The binder covers a patch of its target, a phospho-sugar glycosidase domain-containing protein from Bacillota, where a short helix lies beside a strand and adjoining loops. The patch mixes hydrophobic side chains with charged ones. All structures and outcomes here are model predictions, and experiments might show different effects on binding.

The target: MITLNMVDDIIISNCYPSAQELAELKDLDCQLVTFDVQSLIELPKIEKKILFEELHFHRGDINEYMIRSTQSRVKYKGYHFDVLHTPEIIHKGDIVIESSEYGHYAGELQIALKDMKNSGMSNVVGRIKDEEIMILDYIKPWQKFRLREIKESTCCI

The starting design, a 66-residue minibinder: QRVRLELFGETVELDPDDPRAIERFTNWARRHMRERGLSPEKQDTYLMLILGAMRAMAARQRRAAQ

Every change is made in the binder, and each variant is built on the running best and compared with it.

What happens if lysine 42 changes to arginine? From the binder's second helix, the lysine forms salt bridges with the target's Asp36 and Glu132, packs on Glu132 and hydrogen-bonds to the Thr34 backbone, close to the positive Arg148. Predicted binding is reduced. Arginine keeps the bridges and hydrogen bond, but packs on Thr34 instead of Glu132, and the binder shifts. Its broader tip may fit this charged site less well.

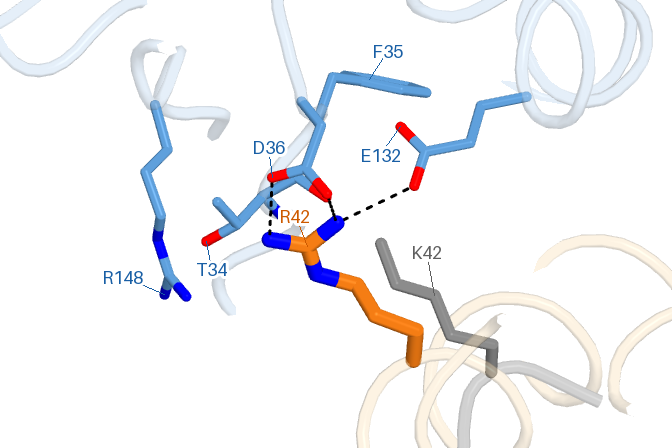
Lysine 42 to arginine near the target's Thr34, Asp36, Glu132 and Arg148, with the old side chain gray, the new one orange and target residues blue. The close-ups each come from a single predicted structure, whose polar contacts are dashed; the description keeps to bonds found in a majority of the models.

Does it matter if arginine 55, which has no lasting target contact, changes to glutamate? Predicted binding is essentially unchanged, so the starting design remains the running best. The pose moves, but the glutamate also stays clear of the target, which probably explains the tolerance for reversed charge.

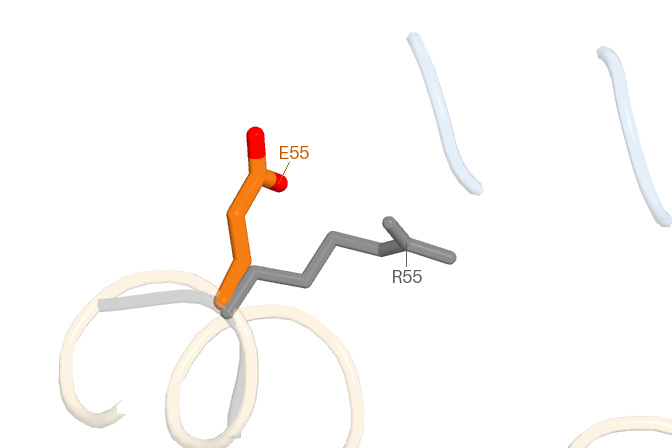
Arginine 55 to glutamate, with the old binder overlaid on the new pose and no target residue near enough to draw.

How about alanine 53 to isoleucine, where the alanine rests against the target's Tyr138? This reduces predicted binding, and no reliable bound arrangement emerges. A branched side chain may be too bulky where the second helix approaches the ring.

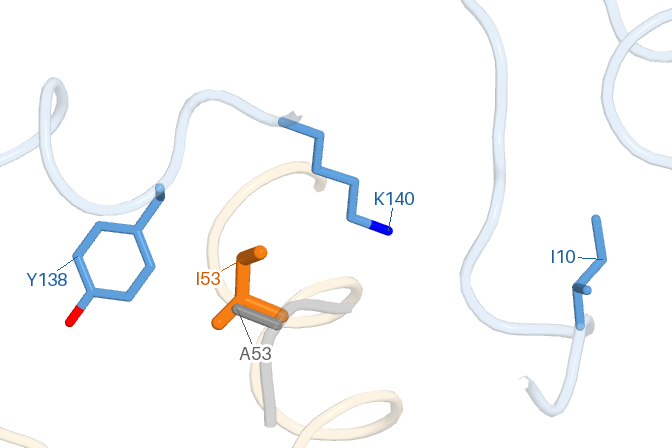
Alanine 53 to isoleucine, with the target's Ile10, Tyr138 and Lys140.

What comes of changing methionine 48, which only grazes the target's Gln31, to glutamate? Predicted binding is improved, and this variant becomes the running best. The glutamate also just grazes Gln31, while the binder shifts and its Tyr46 gains packing on the target's Val33. A polar residue may suit this edge position, or the benefit may come through the shift.

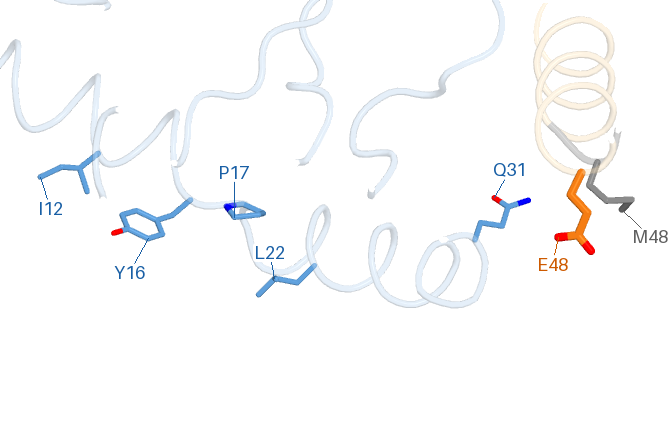
Methionine 48 to glutamate, with the target's Ile12, Tyr16, Pro17, Leu22 and Gln31.

Next door, leucine 47 has no steady contact with the target, so what does changing it to isoleucine do? It improves predicted binding and is carried forward. The isoleucine makes no steady contact either, and the binder's Thr45 and Tyr46 lose packing on the target's Val33. The contacts do not explain the gain.

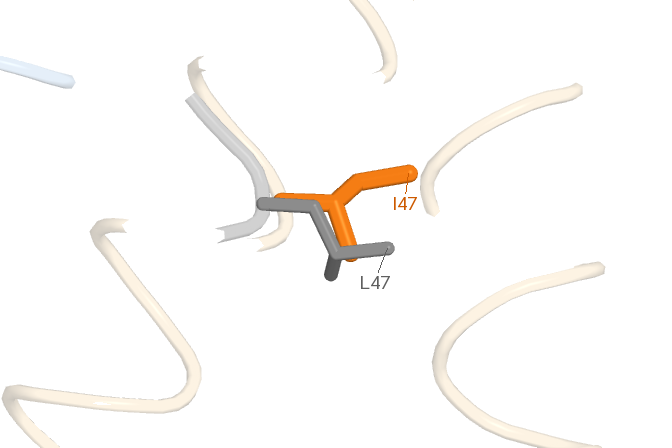
Leucine 47 to isoleucine, with no target residue close enough to show.

What if glutamate 6 to glutamine, leucine 7 to valine, leucine 38 to methionine and threonine 45 to asparagine come together? On the target, the glutamate's backbone hydrogen-bonds to Tyr138, the leucines pack on Met134 and Glu132 respectively, and the threonine brushes Gln31, Leu32 and Val33. Predicted binding is greatly reduced. The backbone bond survives, but the other new residues only skim the surface, and the binder's Tyr46 trades the target's Phe35 for Val33. Looser packing is a plausible cause, though no single change can be blamed.

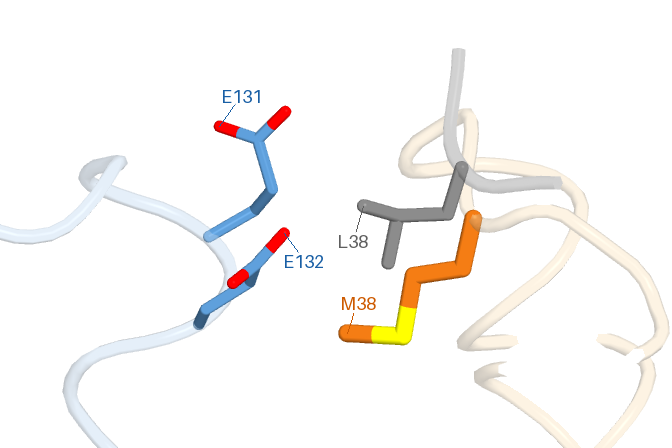
Leucine 38 to methionine beside the target's Glu131 and Glu132.

How does the binder fare with leucine 7 to asparagine, phenylalanine 8 to tyrosine and lysine 42 to leucine? The first two old residues pack on the target's Met134, and the lysine pairs with Asp36 and Glu132. Here predicted binding is sharply reduced, with no trustworthy pose. Asparagine is a poor partner for methionine and leucine cannot form salt bridges, so either or both could be responsible.

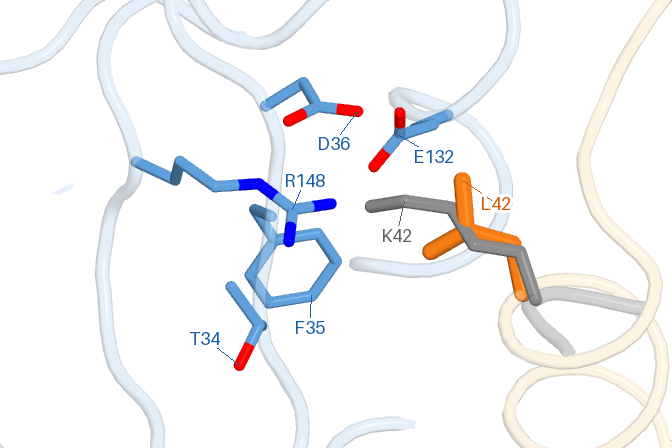
Lysine 42 to leucine, with the variant laid onto the earlier pose near the target's Thr34, Asp36, Glu132 and Arg148.

And if phenylalanine 8 to tyrosine is combined with leucine 5 to valine and leucine 14 to phenylalanine? The binder's Phe8 lies on the target's Met134 and its Leu5 on Tyr138, while Leu14 has no steady contact. The result is improved predicted binding and a new running best. Valine keeps the Tyr138 packing, the binder's Met54 joins it, and Phe14 stays off the target. Tyrosine keeps Met134, packs on Glu131 and hydrogen-bonds to that residue's backbone. Its hydroxyl may help, although the credit belongs to the set.

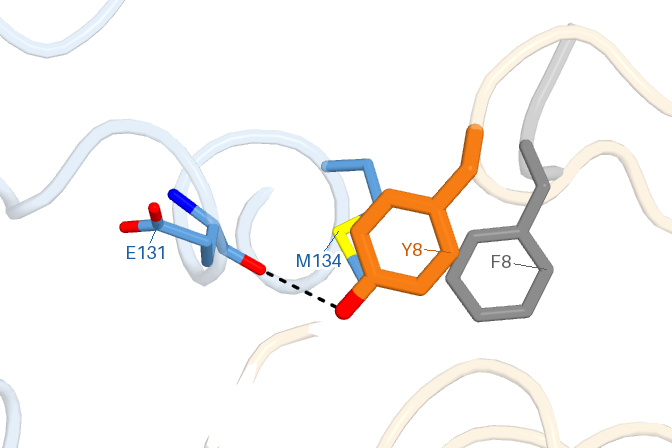
Phenylalanine 8 to tyrosine, with the target's Glu131 and Met134.

Does the first helix respond to histidine 32 to leucine, at a position with no regular target contact? Predicted binding stays about the same, and the change is left aside. Leucine makes no steady contact either, so the interface probably senses little difference.

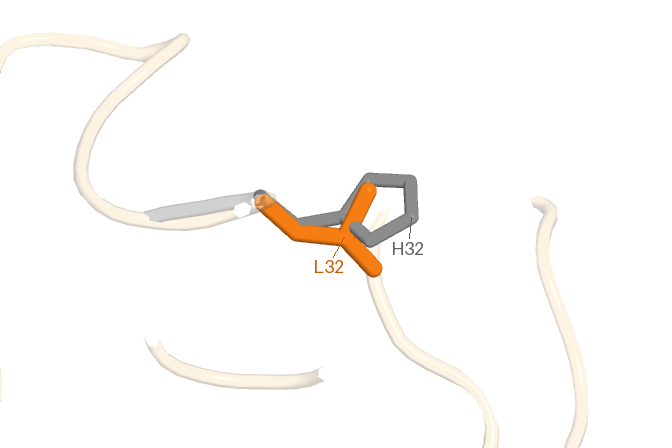
Histidine 32 to leucine, with no target residue within drawing range.

What about threonine 45 to tryptophan, where the threonine lightly touches the target's Gln31, Leu32 and Val33? Predicted binding is reduced. The large ring packs on Leu32, Val33 and Thr34, and the hydrogen bond to the Thr34 backbone passes from the binder's Lys42 to its Tyr46. The added bulk may disturb these neighbors more than its own packing repays.

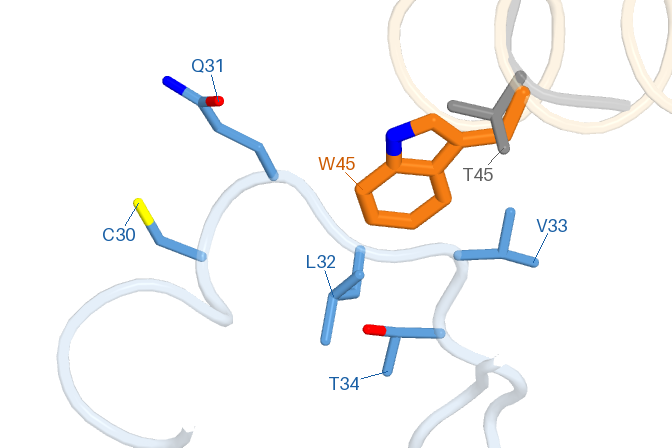
Threonine 45 to tryptophan along the target's Cys30 to Thr34, with the old binder superimposed on the new pose.

And threonine 45 to serine, starting from those same light contacts? This leaves predicted binding practically unchanged, and the running best stands. Serine brushes the target's Leu32 and Val33. The binder's Tyr46 gains the Thr34 backbone bond and its Leu49 reaches the target's Ile139 and Gln143, without a clear benefit. Threonine's methyl group seems dispensable.

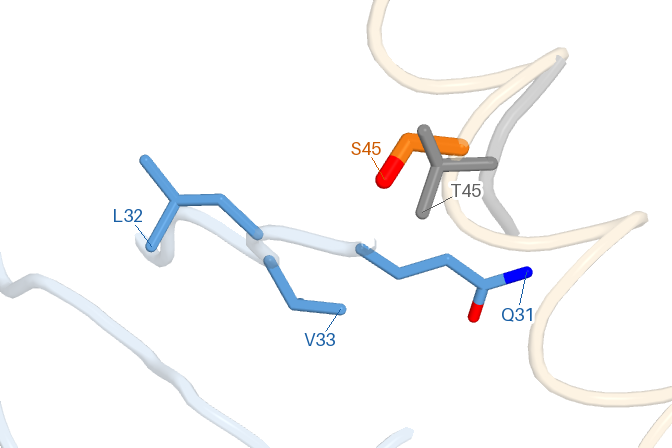
Threonine 45 to serine, with the target's Gln31, Leu32 and Val33.

What follows from valine 5 to isoleucine, leucine 7 to tyrosine and leucine 38 to phenylalanine? In that order, the old residues pack on the target's Tyr138, pack on Met134, and graze Glu131 and Glu132. Predicted binding is much reduced. The new rings pack on Met134 and the glutamates, but isoleucine hardly reaches Tyr138. The binder shifts, its Lys42 loses the Thr34 bond and Glu132 packing, and its Tyr46 bonds to Thr34 but leaves Phe35. Together, the larger side chains may push the binder out of its seat.

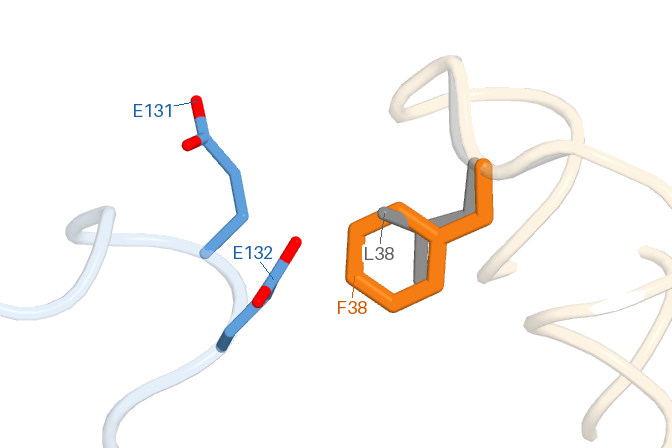
Leucine 38 to phenylalanine by the target's Glu131 and Glu132, with the old binder laid onto the new pose.

Now what of glutamate 6 to proline, histidine 32 to leucine, threonine 45 to serine and alanine 56 to glutamine? The glutamate by now only brushes the target's Tyr138, the threonine skims Gln31 to Val33, and the others have no steady contact. Predicted binding is improved, and all four are carried forward. Proline's backbone hydrogen-bonds to Tyr138, glutamine grazes Lys140, and the binder's Tyr46 bonds to the Thr34 backbone, though its Tyr8 and Ala53 lose packing on Glu131 and Tyr138 respectively. Since the leucine and serine were each neutral alone, the proline or glutamine may matter more, with proline perhaps steadying the first strand.

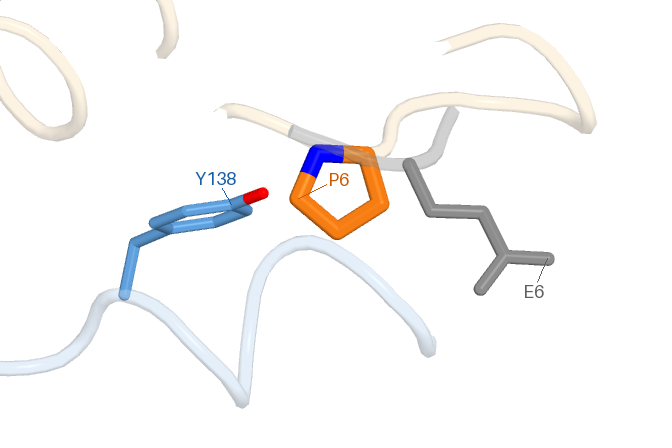
Glutamate 6 to proline beside the target's Tyr138.

Do arginine 34 to alanine, aspartate 44 to threonine and arginine 60 to glutamate make a difference, when none of the old residues steadily touches the target? Predicted binding is effectively unchanged, and the set is not kept. The replacements also stay off the interface, probably why their altered charges matter little.

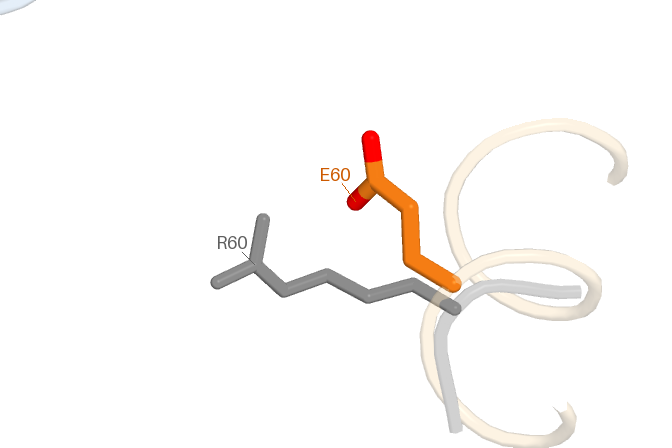
Arginine 60 to glutamate, with no target residue nearby to draw.

How does the second helix take tyrosine 46 to phenylalanine, glutamate 48 to leucine, leucine 49 to phenylalanine and glycine 52 to aspartate? The tyrosine packs on the target's Val33, Phe35, Glu132 and Ile135, and hydrogen-bonds to Glu132 and the Thr34 backbone. The leucine packs on Val33, Tyr138 and Gln143, while the glutamate grazes Gln31 and the glycine Lys140. The combination greatly reduces predicted binding. The binder's Leu48 still grazes Gln31, its Phe49 extends to Ile135 and Ile139, and its Asp52 packs on Gln31 and forms a salt bridge with Lys140. Its Phe46, however, loses the hydrogen bonds and the Phe35 contact. The missing hydroxyl is a likely culprit, but is not tested alone.

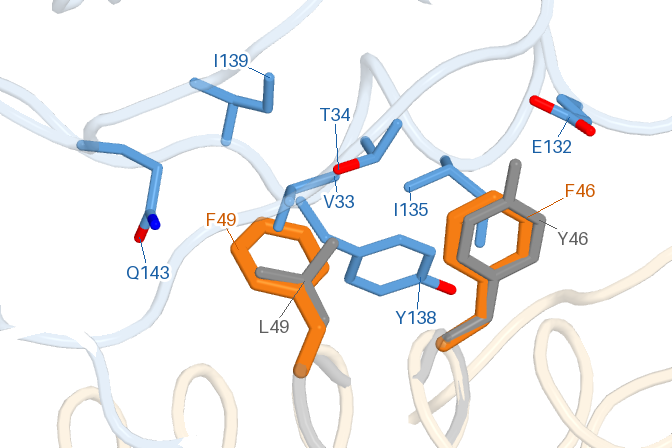
Leucine 49 to phenylalanine and tyrosine 46 to phenylalanine near the target's Val33, Glu132, Ile135 and Tyr138, with the old binder overlaid on the new pose.

Where do serine 45 to alanine, leucine 49 to methionine and isoleucine 50 to tyrosine lead? The serine brushes the target's Leu32 and Val33, the leucine lies on Val33, Tyr138 and Gln143, and the isoleucine on Tyr138. Again predicted binding is heavily reduced. Alanine loses touch, methionine packs on Val33, Ile135 and Ile139, and tyrosine on Ile135 and Tyr138. The pose shifts, parting the binder's Val5 and Pro6 from Tyr138 and breaking its Tyr46 bond to Thr34. Crowding around the target's Tyr138 may be displacing the strand.

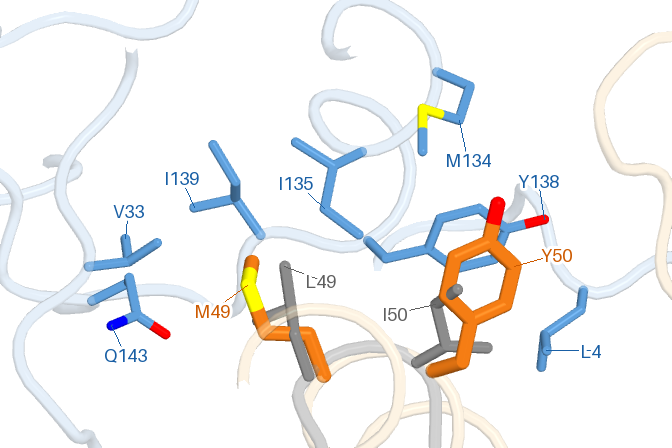
Leucine 49 to methionine and isoleucine 50 to tyrosine near the target's Val33, Ile135, Tyr138 and Ile139, with the old binder laid onto the new pose.

What does leucine 7 to alanine do, given that the leucine packs on the target's Met134? Predicted binding is greatly reduced. Alanine leaves Met134 and merely grazes Tyr138. The binder's Ala53 regains Tyr138, but its Tyr46 loses Phe35. Leucine's size and shape appear to help seat the binder, which fits the losses in every variant that replaces it.

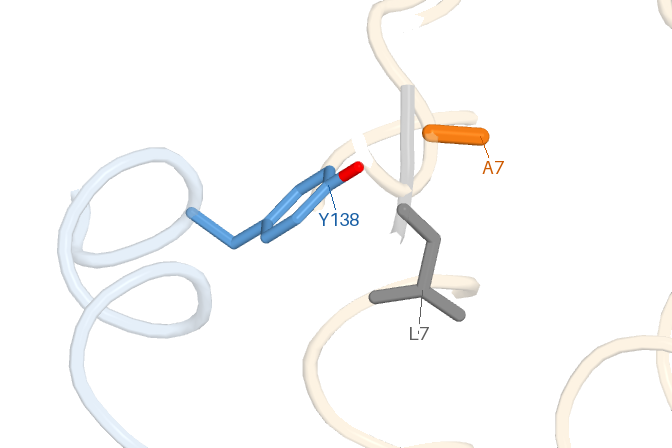
Leucine 7 to alanine near the target's Tyr138, with the old binder superimposed on the new pose.

The overall best is the variant that introduces proline 6. It carries Val5, Pro6, Tyr8, Phe14, Leu32, Ser45, Ile47, Glu48 and Gln56, with a confidently modelled interface and predicted binding far improved over the start.

Its sequence: QRVRVPLYGETVEFDPDDPRAIERFTNWARRLMRERGLSPEKQDSYIELILGAMRQMAARQRRAAQ

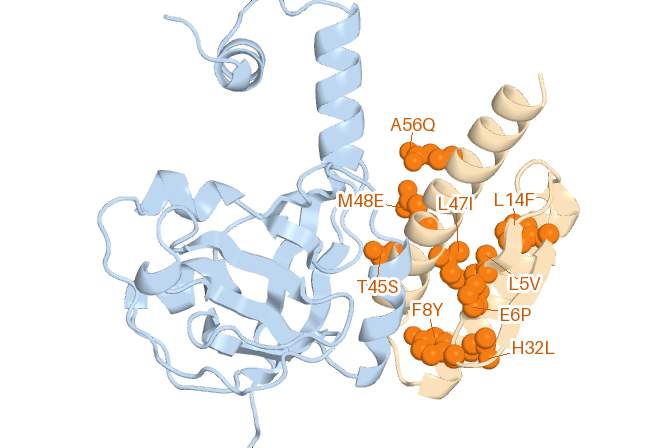
The final complex, with the target pale blue, the binder pale orange and side chains that differ from the start as orange spheres.

What, then, does this target want? The predictions favor hydrophobic cover for its Met134 from binder leucine 7 and tyrosine 8, the latter also bonding to the Glu131 backbone. Around its Tyr138 they favor aliphatic side chains at binder positions 5, 49, 50 and 54, a backbone hydrogen bond from proline 6, and a small residue at 53. They favor lysine 42 against the target's Asp36 and Glu132, and tyrosine 46 lying on Val33, Phe35 and Ile135 while bonding to Thr34 and Glu132. At the edge, binder position 45 does well with serine or threonine and 48 with glutamate, and isoleucine is preferred at 47 for reasons the contacts leave open.

The predictions argue against shrinking the binder's leucine 7, exchanging lysine 42 even for arginine, and adding bulk at 45 or 53. Less certainly, since these changes come in groups, they also argue against removing the hydroxyl at 46 or placing rings at 7, 38, 49 or 50.